# Side-chain replacements in a nanobody designed against a YbjN domain-containing protein

The target was a bacterial YbjN domain-containing protein.

Target sequence: MITDFLHKCGDTDKEFVSENEWWVVSGSVKVQIFLTNMEENAELVVAANLFPYPEQNAEVNAYVLKLNGTLKLKGVSFGIRNQHLILSYIRPVQGLDPGELEWIIASIAVIADEYDDFLIEKFKL

Starting nanobody sequence (numbered sequentially): QVQLQESGGGLVQAGGSLRLSCAGSGRGVIIITWAWFRQAPGKEREFVSSINTQWDVIVYRDSVKGRFTIARDNAANAVYLQMNSLKPEDTAVYYCAAGVINEPKTYWGQGTQVTVSS

Backbone model:
Amino acid sequence: MITDFLHKCGDTDKEFVSENEWWVVSGSVKVQIFLTNMEENAELVVAANLFPYPEQNAEVNAYVLKLNGTLKLKGVSFGIRNQHLILSYIRPVQGLDPGELEWIIASIAVIADEYDDFLIEKFKL
Amino acid sequence: QVQLQESGGGLVQAGGSLRLSCAGSGRGVIIITWAWFRQAPGKEREFVSSINTQWDVIVYRDSVKGRFTIARDNAANAVYLQMNSLKPEDTAVYYCAAGVINEPKTYWGQGTQVTVSS
């Protein structure tokens, strides 16, 4: 399903390194998609790496934590991984359909576009 | 750009063990996923195992679960594959693969031969 869906999405649907990871490019955003295992009980992770964040900033952390607590992010959450500020959406893979996957990818891309440069400028990152 | 170099292949009797290593080179490169693939003569290259270092997710091909263990060493910028209880059907050229953060590209090593004799 994921591989078939990504093939229909166009020029950016590629397996990334392993059989459980993919890329899609949505606008200017590089969206990573992966499964936590190859079984039916897997979780789907959809994520974007916004910008390097090697030294944490208390004001940025507080700001994005507050955003996570609102309805503005459509179930997408800010986080920190591999010294990057990231956006992610995590759900069980069971019951996922192509429309839902498309919606998650678009949501991450839209939120990434909205906040990437804004956070950098606002907090002088 | 990343260059990957595998080592540790060789000839081993069935039931034996080998440990493959793959080292990545490149300044300022953040590798987020390591994987091992293998290709036997006349067959398509097949996935063996991967480790996604961002989310600490490890995946194995079913036929190697319980026998192979993937592990990473971030300080050495390296990944390892410990192969135990080797079988003749594990004979193949083993390839290291890696993906860099925000680069939708797979980097490949040149491969190392593993031969398991009965």

All structures and binding effects were computed rather than measured, and may be mistaken.

## Step 1: p.Ile32Val

The p.Ile32Val replacement was judged a loss for predicted binding and was dropped. In the binder's CDR1, Ile32 had rested against target Phe16. Valine, one carbon shorter, lost that contact and only grazed target Asn82. Binder Asn52 also stopped packing against target Glu21, while binder Val59 reached target Met38. Reduced packing may explain the setback.

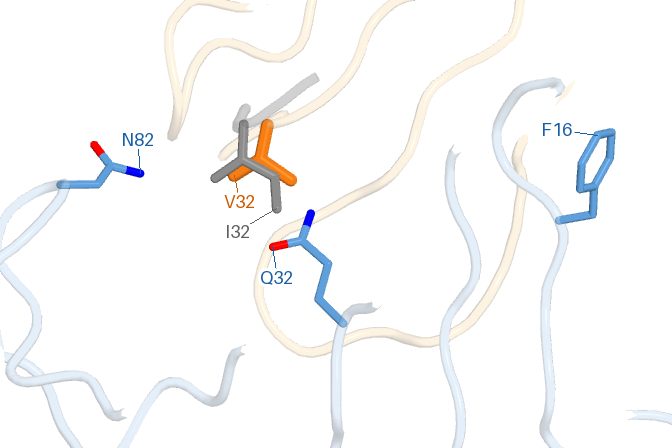
The p.Ile32Val site, with the old side chain in gray, the new one in orange, and target Phe16, Gln32 and Asn82 in blue. These views use one predicted model apiece and draw its polar contacts as dashes; the discussion ignores those that don't recur across predictions.

## Step 2: p.Ser50Glu/p.Ala97Tyr

Upon p.Ser50Glu/p.Ala97Tyr, the complex was predicted to form far less readily, and the pair was discarded. Ser50 in CDR2 had lightly touched target Ser18 and Asn20, and Ala97 in CDR3 had just reached target Val17. The variant could not be placed reliably on the target. Added bulk, or a negative charge near target Glu21, may have interfered, but the two replacements were not separated.

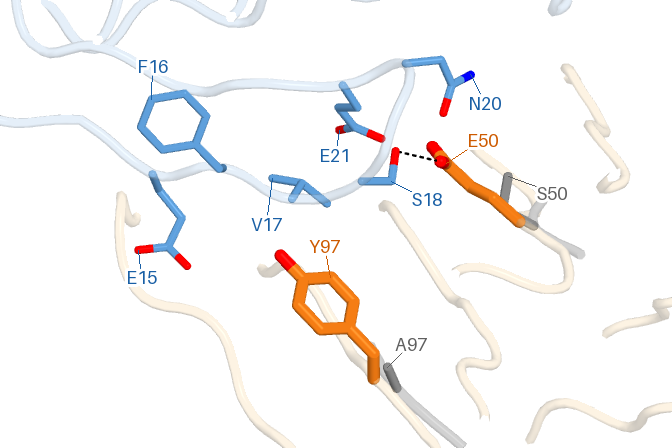
The p.Ser50Glu/p.Ala97Tyr sites with target Glu15, Val17, Ser18, Asn20 and Glu21.

## Step 3: p.Asn52Trp

The p.Asn52Trp variant was expected to bind far worse and was not kept. Asn52 in CDR2 had lain against target Glu21 and hydrogen-bonded to it. With tryptophan, no dependable binding geometry emerged. A large indole plausibly did not fit where a compact amide had met the carboxylate.

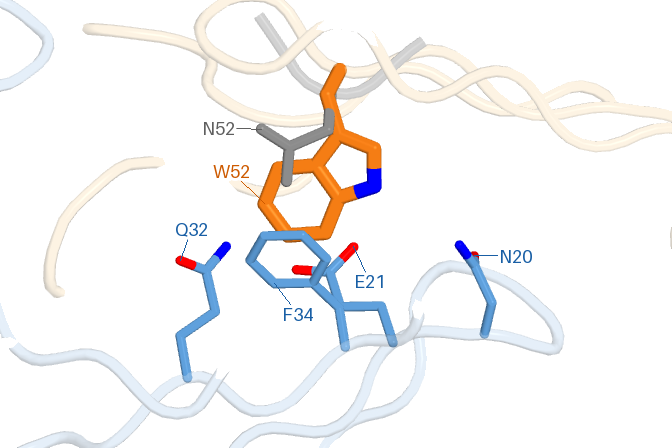
The p.Asn52Trp site with target Asn20, Glu21, Gln32 and Phe34.

## Step 4: p.Ser50Arg

In short, p.Ser50Arg gave worse predicted binding, and the starting sequence remained the best design so far. Binder Ser50 had sat at the edge of target Ser18 and Asn20, but the arginine variant was modelled too uncertainly to assign contacts. Although the nearby target Glu19 and Glu21 might attract a positive charge, this result and step 2 suggested limited room for a long side chain of either charge.

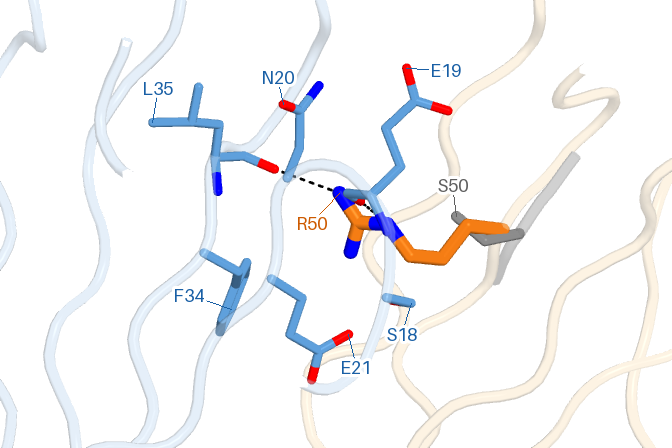
The p.Ser50Arg site with target Ser18, Glu19, Asn20 and Glu21.

## Step 5: p.Ala97Arg

Against the best design so far, the computed effect of p.Ala97Arg was strongly positive, and it was carried forward. Where alanine had scarcely reached target Val17, this CDR3 arginine packed against it, formed a salt bridge with target Glu15 and hydrogen-bonded to the backbone of target Phe16 and Val17. Its long, positively charged side chain could engage both an acid and a strand backbone, which probably accounted for the gain.

Elsewhere, binder Ser50 and Val59 gained contacts with target Asn20, and binder Ile32 shifted from target Phe16 to Trp23. Binder Phe37 and Asn52 lost their packing against target Val17 and Glu21, respectively.

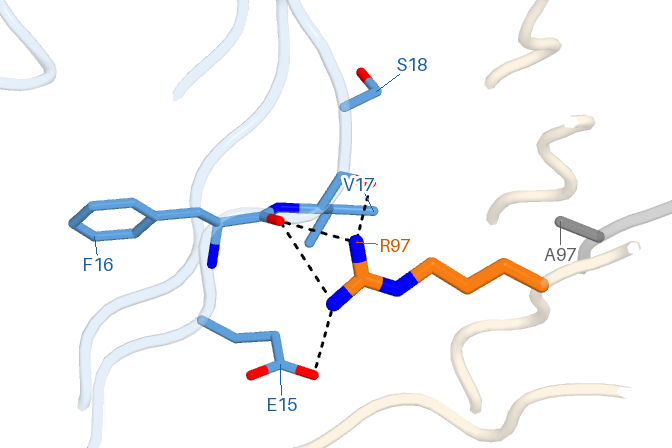
The p.Ala97Arg site with target Glu15, Phe16, Val17 and Ser18.

## Step 6: p.Gln54Leu

The p.Gln54Leu replacement counted as a setback for predicted binding and was rejected. Gln54 in CDR2 had hydrogen-bonded to target Asn49, made a backbone hydrogen bond to target Arg81 and leaned on target Asn82. Leucine retained only the Asn82 contact. Its side chain cannot form hydrogen bonds, which likely made it a poorer match for this polar patch.

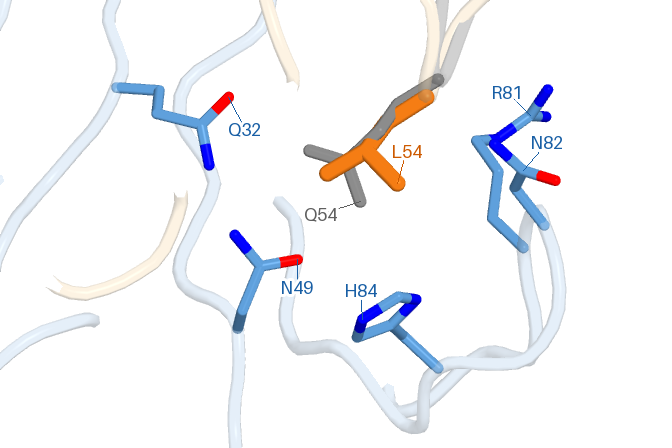
The p.Gln54Leu site with target Asn49, Arg81 and Asn82.

## Step 7: p.Val59Thr/p.Asn102Ile

With p.Val59Thr/p.Asn102Ile, the complex was expected to form much less readily, so neither was retained. In CDR2, Thr59 preserved valine's contacts with target Asn20 and Met38 and added a hydrogen bond to Asn20. In CDR3, residue 102 only brushed target Lys30 before and after. Binder Ser50, however, lost its hydrogen bond to target Asn20, and binder Lys105 disengaged from target Lys14 and Glu15. These modest changes did not readily explain so large a decline or show which replacement caused it.

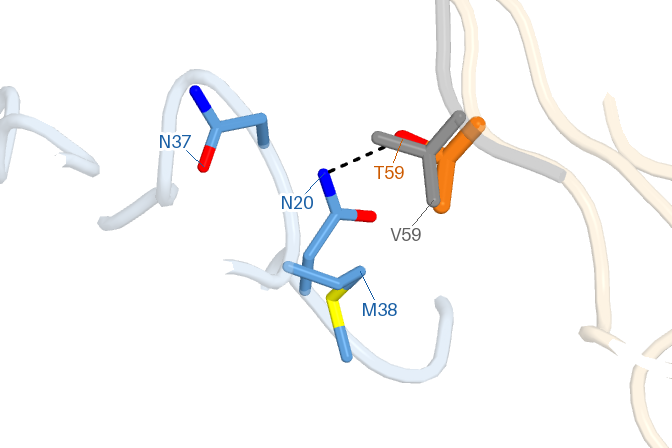
The p.Val59Thr site with target Asn20, Asn37 and Met38.

## Step 8: p.Gly99Ala

The p.Gly99Ala variant was predicted to bind far worse and was set aside. Gly99 in CDR3 had made marginal contact with target Trp23, and alanine merely skimmed Trp23 and Val17. Binder Ile101 lost its backbone hydrogen bond to target Lys30, and binder Lys105 lost target Lys14 and Glu15, although binder Gln54 and Trp55 gained contacts. The added methyl group may have disturbed the loop while offering little in return.

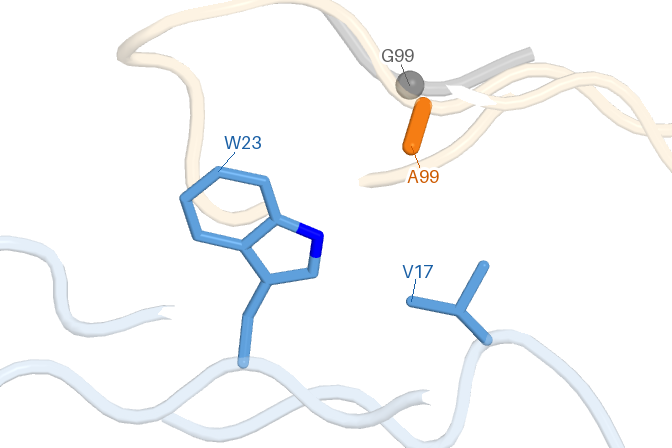
The p.Gly99Ala site with target Val17 and Trp23.

## Step 9: p.Ile101Tyr/p.Thr106Val

In brief, p.Ile101Tyr/p.Thr106Val meant much weaker predicted binding, and both CDR3 replacements were dropped. Ile101 had contacted target Asn49 and His84, with a backbone hydrogen bond to Lys30; tyrosine kept only Asn49. Thr106 had hydrogen-bonded to target Glu15 through both backbone and side chain. Valine, similar in shape but lacking the hydroxyl, stayed against target Glu15 and Val17 but lost those bonds and the contact with target Trp23. Either replacement, or both, could have been responsible.

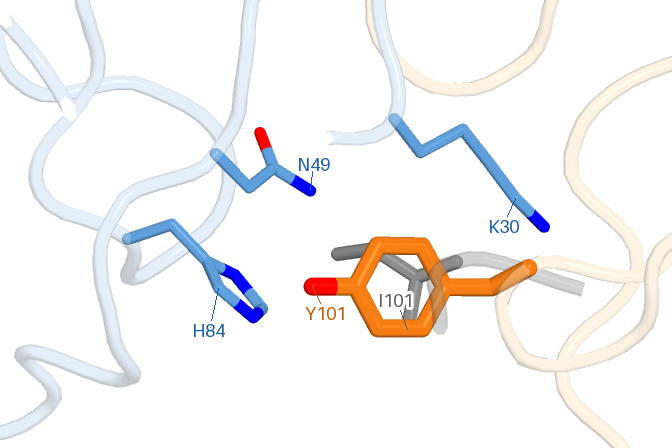
The p.Ile101Tyr site with target Lys30, Asn49 and His84.

## Step 10: p.Ile101Ala

Relative to the best design so far, the computed outcome of p.Ile101Ala was negative, and isoleucine stayed. Alanine reduced this CDR3 position's interactions with target Lys30, Asn49 and His84 to glancing contacts, and binder Val57 came away from target Phe34. A methyl group was probably too small to fill the space occupied by isoleucine, though the tyrosine in step 9 had not preserved those contacts either.

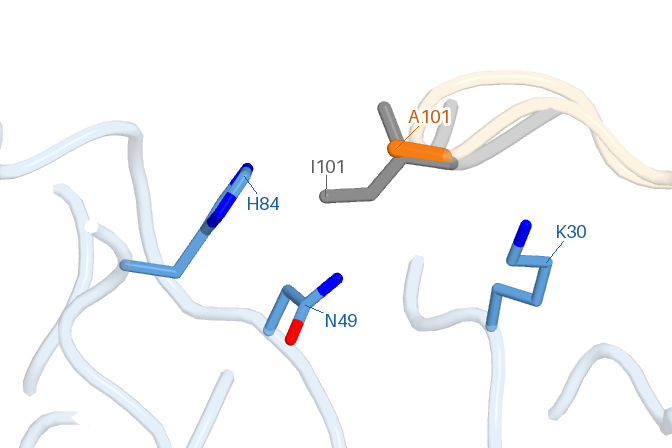
The p.Ile101Ala site with target Lys30, Asn49 and His84.

## Step 11: p.Trp55Leu/p.Arg97Ile

The p.Trp55Leu/p.Arg97Ile pair was judged a heavy loss for predicted binding and was discarded. Trp55 in CDR2 had covered a largely hydrophobic surface formed by target Phe34, Val45, Ala47, Arg81, Ile86, Ser88 and Ile90. Leucine reached only Phe34. In CDR3, Ile97 gave up arginine's salt bridge and its hydrogen bonds to the target backbone, leaving a faint contact with target Val17. Two apparent anchors were thus weakened at once, and their shares of the loss could not be resolved.

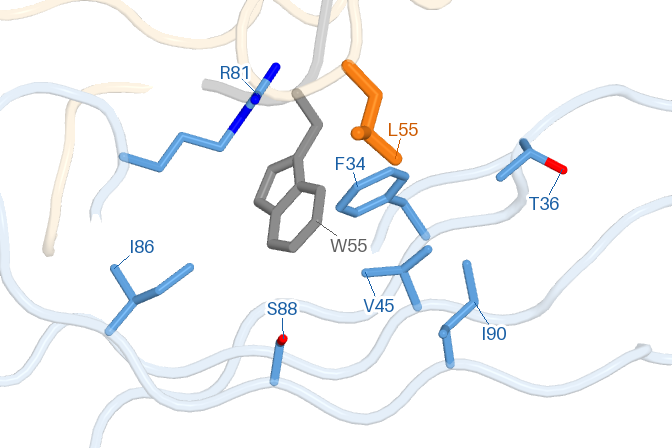
The p.Trp55Leu site with target Phe34, Val45, Arg81, Ile86, Ser88 and Ile90.

## Step 12: p.Thr106Arg

After p.Thr106Arg, the complex was predicted to form far less readily, and threonine was retained. Thr106 in CDR3 had nestled among target Glu15, Val17 and Trp23 while hydrogen-bonding to Glu15. The arginine variant yielded no trustworthy arrangement of the two proteins. Together with step 9, this suggested that the site favored a small hydroxyl-bearing residue, even over a charge complementary to Glu15.

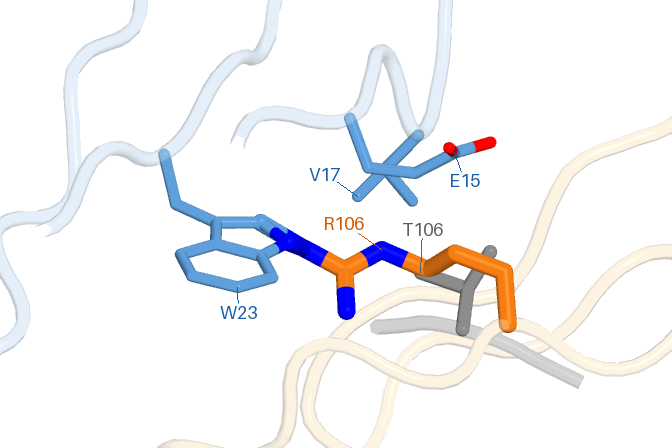
The p.Thr106Arg site with target Glu15, Val17 and Trp23.

## Step 13: p.Trp55Tyr/p.Pro104Arg

The p.Trp55Tyr/p.Pro104Arg variant was expected to bind about as well as the best design so far and was not adopted. Tyr55 in CDR2 still met target Phe34, Val45 and Arg81, but no longer Ala47, Ile86, Ser88 or Ile90. In CDR3, proline had made only light contacts, whereas Arg104 formed a salt bridge with target Asp13, lay against Val25 and hydrogen-bonded to the backbone of Ser28. These gains may have offset the smaller aromatic ring, although neither replacement was examined alone.

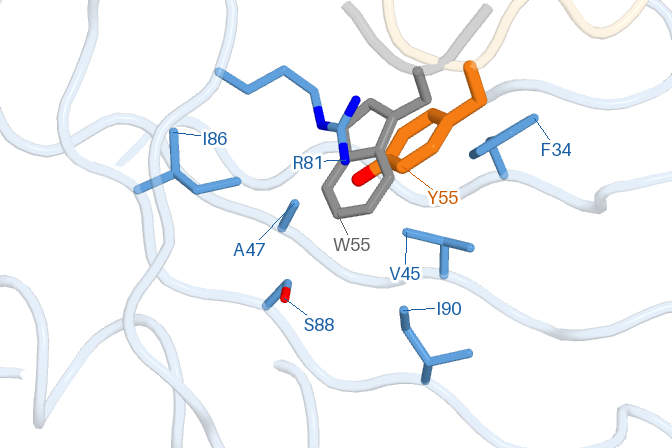
The p.Trp55Tyr site with target Phe34, Val45, Ala47, Arg81, Ile86, Ser88 and Ile90.

## Step 14: p.Gly99Ser

Put briefly, p.Gly99Ser improved predicted binding, and it joined Arg97 in the best design so far. Unlike glycine, which had only grazed target Trp23, this CDR3 serine packed against target Val17 and hydrogen-bonded to target Lys30. Binder Pro104 settled against target Trp23, and binder Thr106 gained a hydrogen bond to the same residue. Some contacts were lost, including the backbone hydrogen bond between binder Ile101 and target Lys30. Because alanine had fared so poorly here, the benefit probably came from the hydroxyl rather than from added volume.

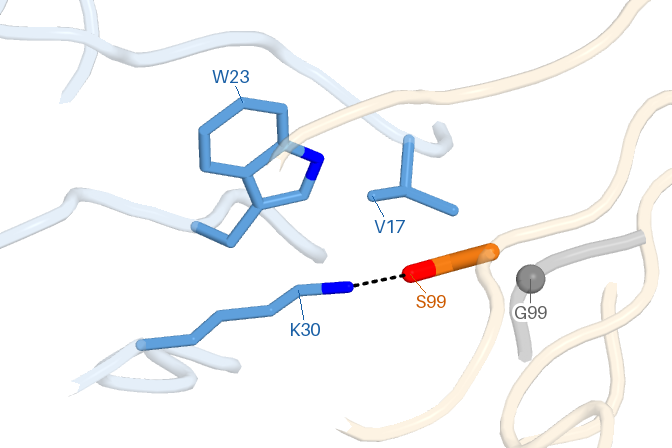
The p.Gly99Ser site with target Val17, Trp23 and Lys30.

## Step 15: p.Asn102Phe/p.Glu103Val

Compared with the best design so far, p.Asn102Phe/p.Glu103Val had a positive computed effect, and both CDR3 replacements were carried forward. Asn102 had hardly engaged target Lys30 and Asn49, whereas phenylalanine lay against target Asn49, Leu50 and His84. Val103 kept the backbone hydrogen bond to target Lys30 that glutamate had made, an interaction that does not use the side chain. The new aromatic packing was a plausible contributor, but its effect could not be separated from that of replacing the glutamate.

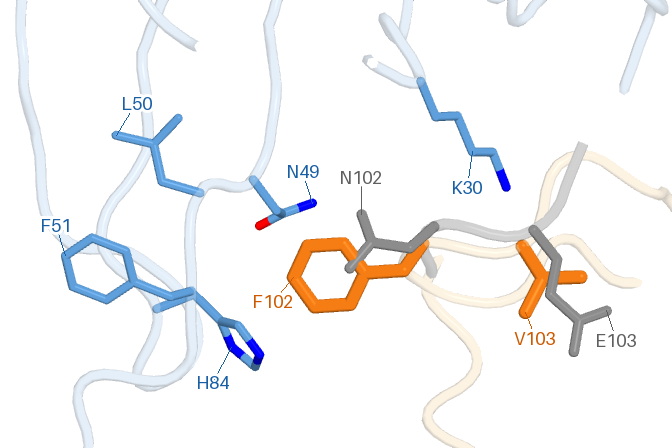
The p.Asn102Phe/p.Glu103Val sites with target Lys30, Asn49, Leu50, Phe51 and His84.

## Step 16: p.Ile32Asn

The p.Ile32Asn replacement was judged neutral for predicted binding and was not kept. By this stage, Ile32 in the binder's CDR1 rested against target Gln32. Asparagine exchanged that contact for a hydrogen bond to target Glu21, while binder Phe102 extended to target Phe51 and Pro52. The new interactions may have balanced the lost packing; the valine side chain in step 1 could offer no such hydrogen bond.

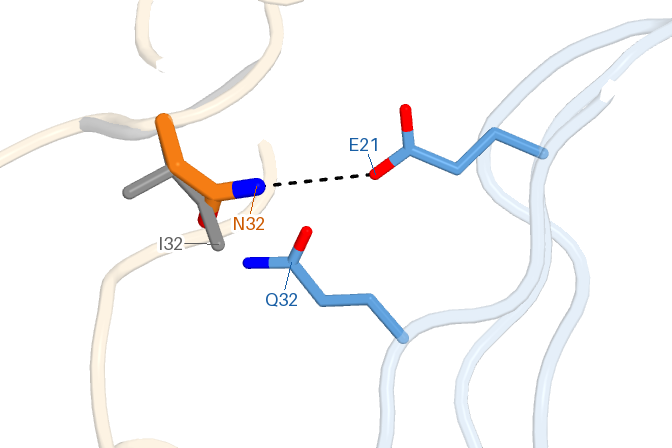
The p.Ile32Asn site with target Glu21 and Gln32.

## Step 17: p.Thr33Ala

Upon p.Thr33Ala, the complex was predicted to form about as readily, and the best design so far was unchanged. Thr33 in CDR1 had packed against target Val17 and Glu21 and hydrogen-bonded to the latter, whereas alanine scarcely reached either. New contacts of binder Ala35 with target Ser18 and of binder Asn52 with target Phe34 may have compensated, or the threonine's interactions may have contributed little.

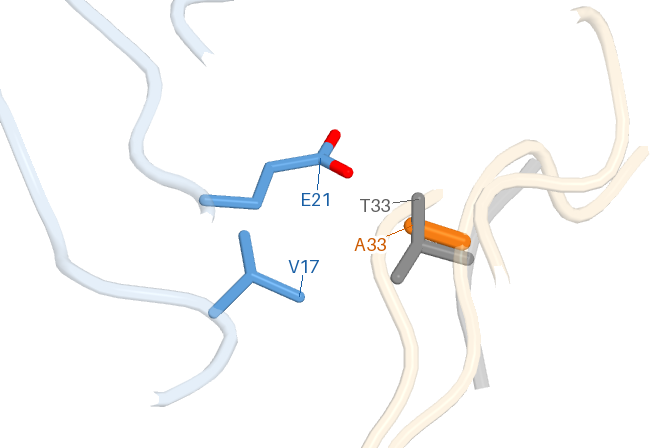
The p.Thr33Ala site with target Val17 and Glu21.

## Resulting design: p.Ala97Arg/p.Gly99Ser/p.Asn102Phe/p.Glu103Val

The best design overall combined the CDR3 replacements from steps 5, 14 and 15. It was predicted to bind far better than the starting nanobody, and its interface was modelled with confidence.

Final sequence: QVQLQESGGGLVQAGGSLRLSCAGSGRGVIIITWAWFRQAPGKEREFVSSINTQWDVIVYRDSVKGRFTIARDNAANAVYLQMNSLKPEDTAVYYCRASVIFVPKTYWGQGTQVTVSS

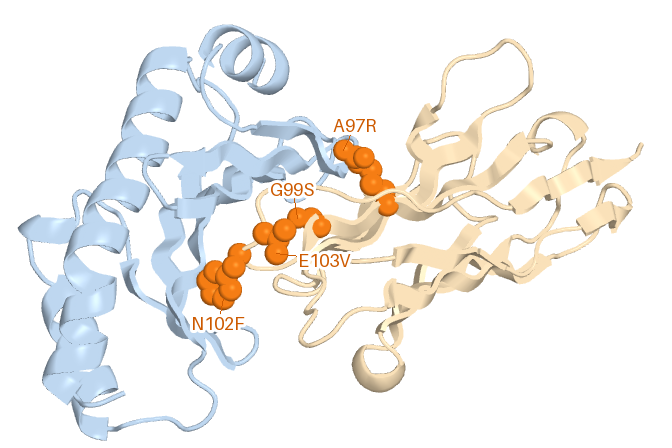
The whole final complex, with the target in pale blue, the binder in pale orange and the side chains that differ from the start as orange spheres.

The predictions favored a binder with two chemically distinct anchors. One was Arg97, which paired with target Glu15 and hydrogen-bonded to the adjoining strand backbone. The other appeared to be a large aromatic residue at position 55, where tryptophan covered the hydrophobic surface around target Phe34, Val45 and Ile86, although this position was only changed alongside others.

Around these anchors, the models favored hydrogen-bonding side chains of matching size: Asn52 for target Glu21, Gln54 for target Asn49, Ser99 for target Lys30, and Thr106 for target Glu15 and Trp23. They also favored hydrophobic bulk near target Asn49 and His84, supplied by Ile101 and by Phe102, the latter introduced together with Val103. CDR1 was more permissive, accepting Asn32 or Ala33, though not Val32.

The predictions argued against long or bulky side chains at binder positions 50, 52 and 106, even a positive one near a target acid. They also disfavored shrinking Ile101 to alanine and placing nonpolar side chains at positions 54 and 99, where the target offered hydrogen-bonding partners.